Target, persistence regulator A (annotated as mycobacterial) from Legionellaceae, possibly a single domain: MNQSKIFIIDDNEELCESLQFLFSTTYELQPQIYYNPQVFLEEFSQENTGCLIVDIFMPYMNGLDLIKRVKEINKKVKIIILSGNGGGNTASKALEAGADAFIKKPFGISELLDKVSAFLNK

Starting antibody Fv: VH: QVQLVQSGAEVKKPGASVKVSCKASGYTLTRYFIHWVRQAPGQGLEWMGEIFSNRGIINYNEKFKSRVTMTRDTSTSTVYMELSSLRSEDTAVYYCARINKKGPFALWGQGTTVTVSS VL: DIQMTQSPSSLSASVGDRVTITCRASQGIYNMLAWYQQKPGKAPKLLIYSASTLQTGVPSRFSGSGSGTDFTFTISSLQPEDIATYYCQQYKTMPPTFGQGTKLEIK

The site combined helical target residues, including E13, Q38, L41, E42 and R69, with loop residues, including D11, Y35, P59 and Y60. Antibody residues are prefixed H: (heavy) or L: (light), target residues have no prefix, and numbering is sequential along each chain. Initially, H:H35 and H:E50 hydrogen-bonded to Q38, H:R98 and H:K102 formed salt bridges with E42 and E13, and both chains surrounded Y60. All structures and binding effects here were computed and would need experiments to confirm them.

## Trial 1

H:N100H/L:P96N was strongly disfavored by the calculation relative to the starting design. H:N100 in CDR-H3 had only grazed V39, whereas L:P96 in CDR-L3 had packed against Y60. A polar asparagine may have suited that ring poorly, but the variant could not be placed reliably on the target.

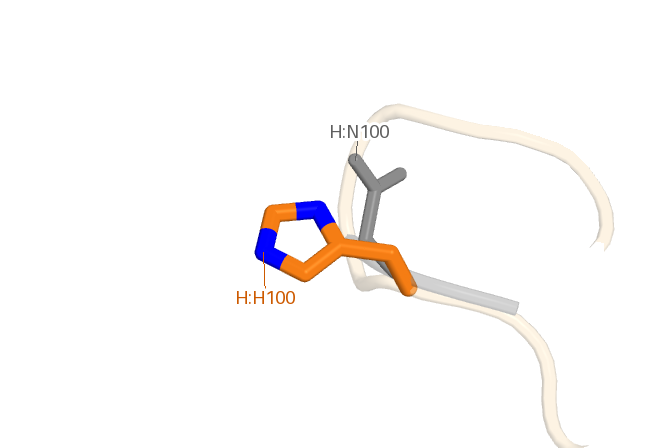
H:N100H, with no target residue near enough to draw; close-ups show old side chains in gray, new ones in orange and target residues in blue. Here and below, any dashes link polar atoms that lie close in one sampled model; the text counts only contacts that most of the models share.

## Trial 2

H:H35L/H:K101W was far inferior to the starting design by the score, and its binding mode was uncertain. Leucine could not reproduce the hydrogen bond from H:H35, in CDR-H1, to Q38. Tryptophan may also have crowded Y35, N36 and V39, which H:K101 had just brushed.

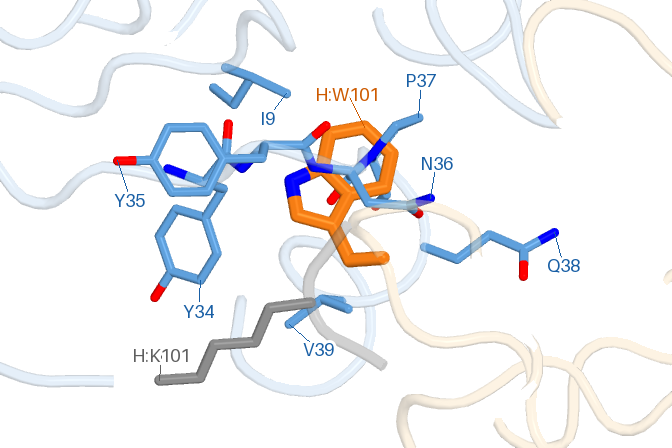
H:K101W laid onto the earlier pose, near Y35, N36, Q38 and V39.

## Trial 3

H:H35V/H:E50L/H:K102W/H:G103W was much less likely to bind, by the model, than the starting design. No dependable pose emerged. The substitutions removed both side chains that hydrogen-bonded to Q38 and the salt bridge to E13, and put a bulky ring on the glycine whose backbone had bonded to Y60. Any of these could have been costly.

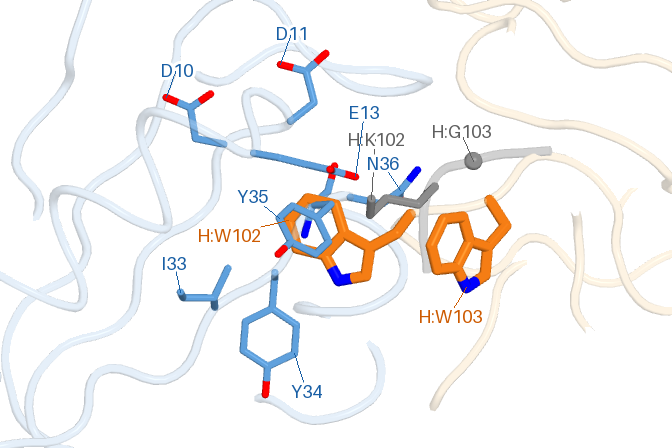
H:K102W/H:G103W laid onto the earlier pose, near D11, E13, Y35 and N36.

## Trial 4

H:F33W/H:K102H/L:Y30R was favored by the calculation and became the best design so far. In CDR-H1, H:W33 kept the Q38 packing and backbone hydrogen bond to E42, while trading L41 contact for packing on E42 and M61. H:H102 stayed against Y35 and replaced the E13 salt bridge with a hydrogen bond. In CDR-L1, L:R30 formed a salt bridge with D11, where tyrosine had made no lasting contact. L:S50 also gained a hydrogen bond to E13. Better pairing with this acidic patch plausibly helped, although no substitution was isolated.

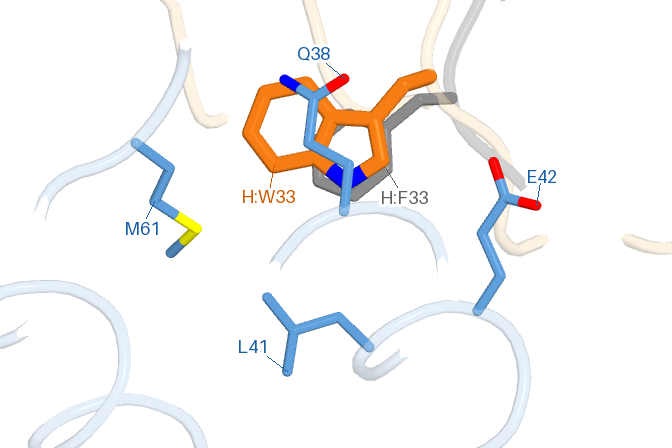
H:F33W beside Q38, L41, E42 and M61.

## Trial 5

H:F52L/L:M32Y was predicted to bind more tightly than the trial 4 design and replaced it. In CDR-H2, H:L52 packed against E42, which phenylalanine had hardly reached. L:Y32 kept methionine's contacts with D11 and P59, added M58, and hydrogen-bonded to D11 and the F57 backbone. Tyrosine's ring and hydroxyl appeared well matched to this partly polar loop surface. Elsewhere, H:R55 took over from H:R31 in bonding to the F44 backbone.

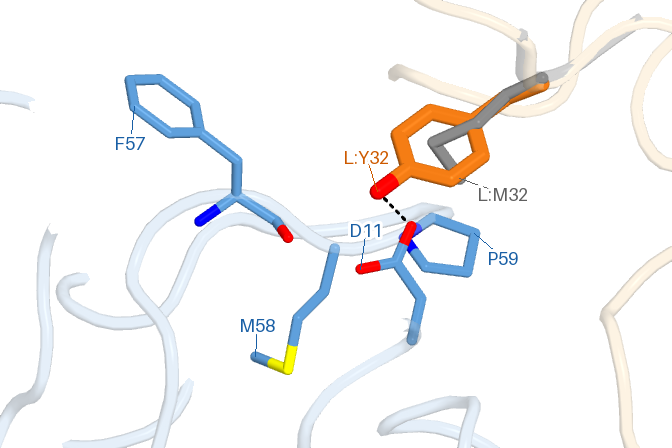
L:M32Y near D11, F57, M58 and P59, with the old binder laid onto the new pose.

## Trial 6

H:R55W/H:G103N proved far inferior by the score to the trial 5 design. H:W55 retained the bond to the F44 backbone and added packing on S45, Q46 and I73. H:N103 kept its backbone bond to Y60 and gained one to N36. However, H:I99 lost Y60 and H:H102 lost E13, suggesting that disturbance of CDR-H3 outweighed the new contacts.

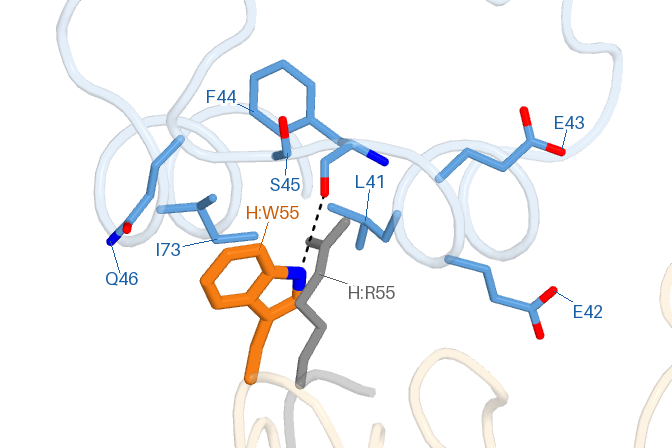
H:R55W near F44, S45, Q46 and I73.

## Trial 7

The calculation strongly disfavored H:L52R/H:N54L/H:R55P against the trial 5 design and left its pose unresolved. H:L52 had packed on E42, and H:N54 had skimmed it. Proline could not donate the hydrogen bond that H:R55 had made to F44, and may have distorted CDR-H2.

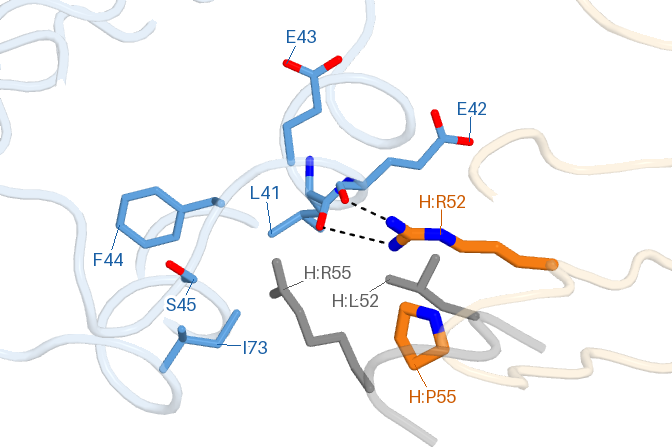
H:L52R/H:R55P near L41, E42, F44 and I73.

## Trial 8

H:H102Y/L:K92A was superior by the score and succeeded trial 5 as the best design so far. Like histidine, H:Y102 hydrogen-bonded to E13 and packed against E13 and Y35. In CDR-L3, L:A92 preserved the backbone-to-backbone bond with Y60, which required no lysine side chain. The unchanged contacts did not explain the gain.

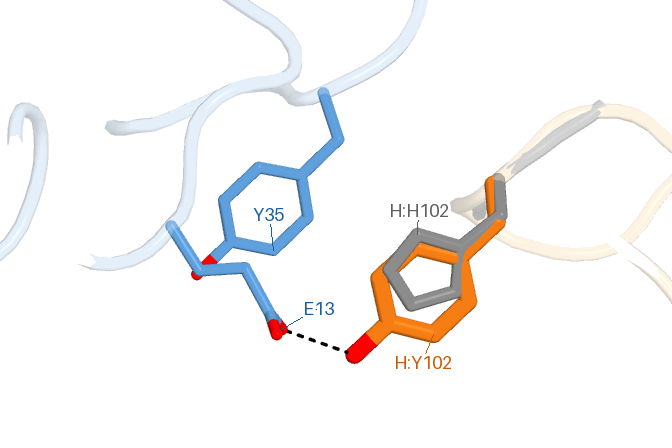
H:H102Y beside E13 and Y35.

## Trial 9

H:L52G/H:N54P/H:Y102L/L:A92V was predicted to bind much more weakly than the trial 8 design. No credible placement was found. Glycine removed the side chain resting on E42, and leucine could not hydrogen-bond to E13. Proline and branched valine might also have strained their loops, the latter where the backbone met Y60.

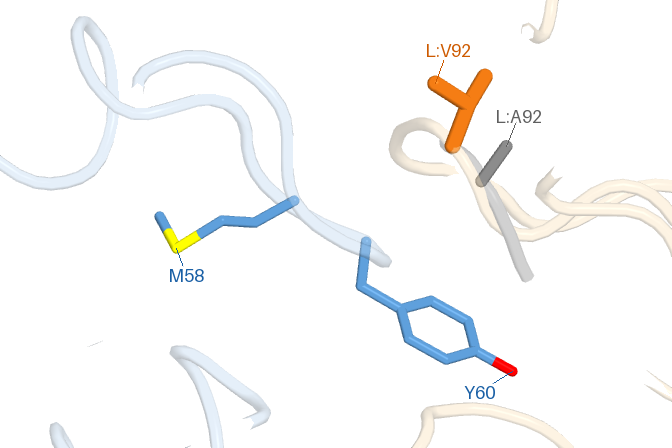
L:A92V near M58 and Y60.

## Trial 10

By the model, H:N54D/H:R55A/H:Y102H/L:T93I was less likely to bind than the trial 8 design. H:A55 lost the bond to F44, although H:R31 picked it up. H:D54 and L:I93 lost marginal contacts with E42 and Y60, respectively, while H:H102 kept tyrosine's partners. A weaker CDR-H2 contribution was one possible cause, despite a regained salt bridge between H:R98 and E42.

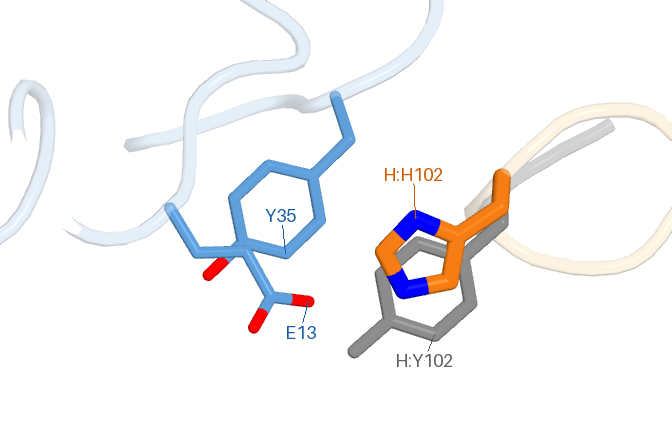
H:Y102H beside E13 and Y35.

## Trial 11

H:L52M/H:K101I was heavily disfavored by the calculation relative to trial 8. H:M52 packed on L41 instead of E42, H:I101 still lay against Y35, and H:N59 gained a hydrogen bond to R69. These modest shifts did not account for so large a drop, though losing a positive charge near an acidic surface may have contributed.

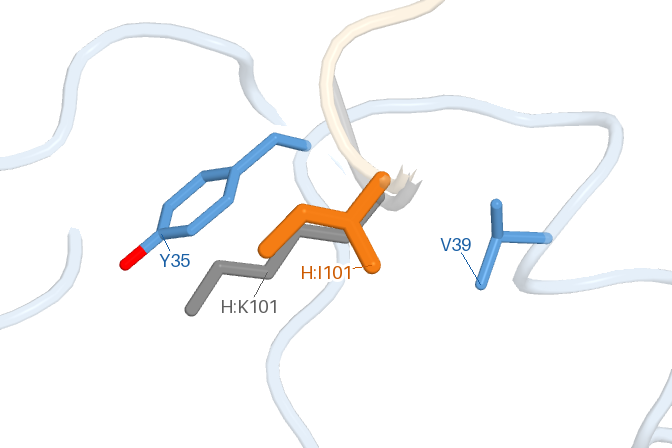
H:K101I near Y35 and V39.

## Trial 12

H:Y32H/H:W33Y/H:R55H/L:P96V was predicted to bind more tightly than the trial 8 design and was carried forward. H:H32 added a hydrogen bond to its packing on E42. H:Y33 lost tryptophan's bond to the Q38 backbone but kept the other Q38 and E42 contacts. H:H55 bonded to the backbones of both L41 and F44 and packed on I73, while L:V96 maintained nonpolar contact with Y60. H:H35, H:L52 and H:I57 gained packing on Y60, L41 and R69, respectively. The new histidines, compact rings able to donate hydrogen bonds, may have improved the fit around E42.

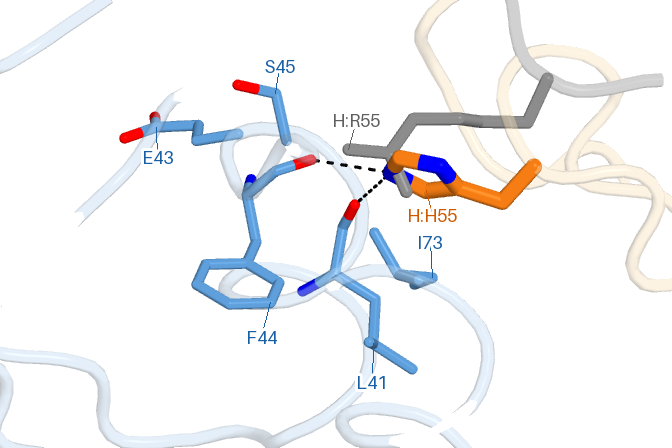
H:R55H near L41, F44 and I73.

## Trial 13

H:Y33F/H:I99S was much inferior by the score to the trial 12 design. H:F33 kept tyrosine's contacts and added L41. In CDR-H3, H:S99 gave up isoleucine's packing on Q38, V39 and Y60 for a hydrogen bond to N36, probably leaving the center of the interface underfilled.

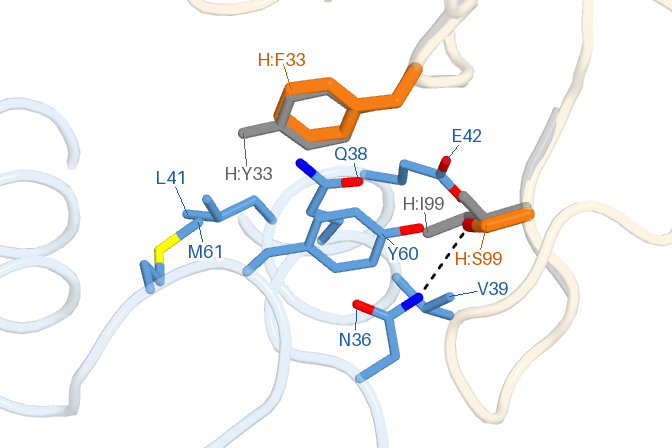
H:Y33F/H:I99S near N36, Q38, V39, E42 and Y60.

## Trial 14

H:Y33F/H:I34V/L:N31K/L:T93S was about level with trial 12 by the score and was not kept. H:F33 again added L41, and H:V34, like isoleucine, made no persistent target contact. L:K31 and L:S93 remained at the fringes of D11 and Y60, respectively. The tolerance of H:Y33F here pointed to H:I99S as the likelier cause of the preceding loss.

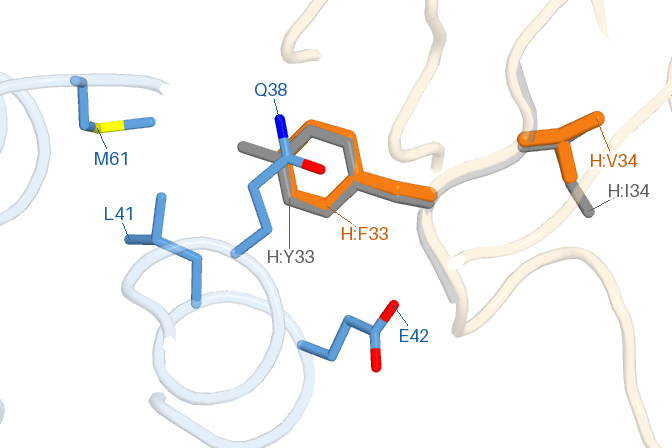
H:Y33F/H:I34V with Q38, L41, E42 and M61.

## Trial 15

H:R31K/L:T93E left predicted binding essentially unchanged, so the trial 12 design stayed. Before and after, these positions only grazed E42 and Y60, respectively, which probably explained why even an added negative charge was tolerated.

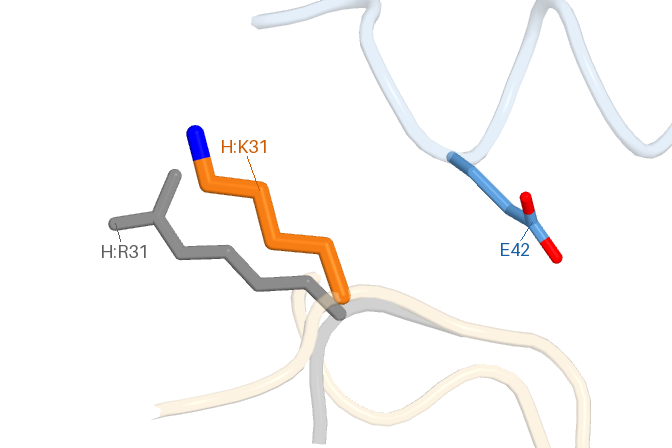
H:R31K near E42.

## Trial 16

H:R31K/H:H35E/H:I57M/H:K101R was far less likely to bind, by the model, than the trial 12 design. H:K31 remained peripheral, H:M57 added I73 to its R69 contact, and H:R101 loosened its hold on Y35. H:E35 lost both the Q38 hydrogen bond and the Y60 packing. That loss seemed the likeliest cause, although H:Y33 gained a bond to Q38.

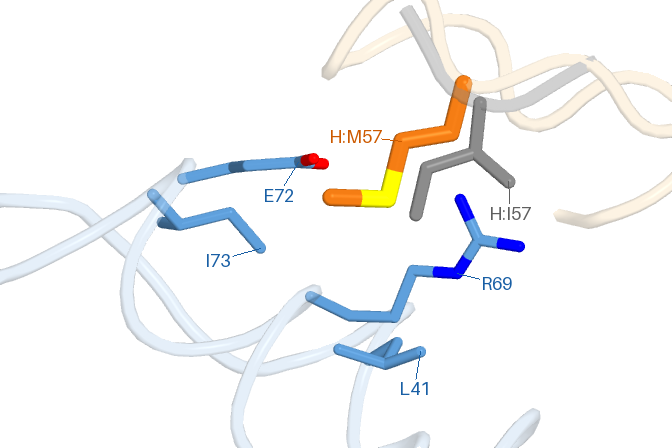
H:I57M near L41, R69, E72 and I73.

## Final design and target preferences

The trial 12 design was the best overall. It combined the substitutions of trials 4, 5, 8 and 12, had a confidently modelled interface, and was far superior to the start by the score.

Final sequence: VH: QVQLVQSGAEVKKPGASVKVSCKASGYTLTRHYIHWVRQAPGQGLEWMGEILSNHGIINYNEKFKSRVTMTRDTSTSTVYMELSSLRSEDTAVYYCARINKYGPFALWGQGTTVTVSS VL: DIQMTQSPSSLSASVGDRVTITCRASQGIRNYLAWYQQKPGKAPKLLIYSASTLQTGVPSRFSGSGSGTDFTFTISSLQPEDIATYYCQQYATMPVTFGQGTKLEIK

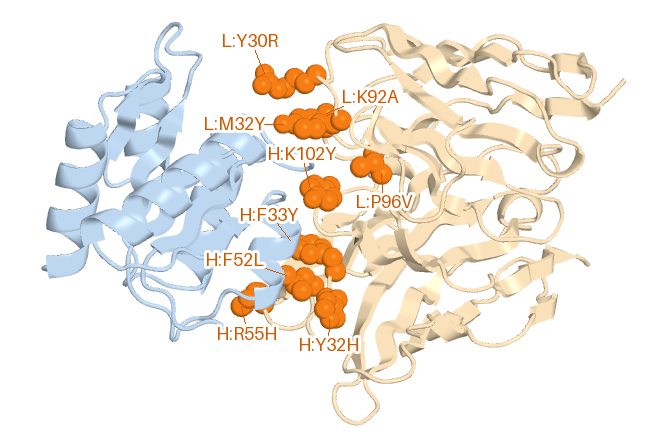
The final complex, with the target in pale blue, the binder in pale orange and side chains differing from the start as orange spheres.

Because substitutions were always combined, preferences at single positions remained inferences. At the center, the predictions favored hydrogen bonds to Q38 from H:H35 and H:E50, and an aromatic residue at H:33. Y60 was best served by packing from H:I99, L:Y91, L:M94 and L:V96, with backbone bonds from H:G103, L:Y91 and L:A92.

Around the edges, the predictions favored rings that could also hydrogen-bond: L:Y32 at D11 and the F57 backbone, H:Y102 at E13, H:H32 at E42, and H:H55 at the L41 and F44 backbones. H:L52, H:I57, H:K101 and L:R30 added packing on L41 and E42, R69, Y35 and F57, respectively. The peripheral H:31, L:31 and L:93 tolerated some change.

The calculations argued against replacing H:H35 or H:K101, putting a small polar residue at H:99, enlarging H:G103, or introducing proline into CDR-H2. Extra contacts did not ensure tighter predicted binding when central ones were lost.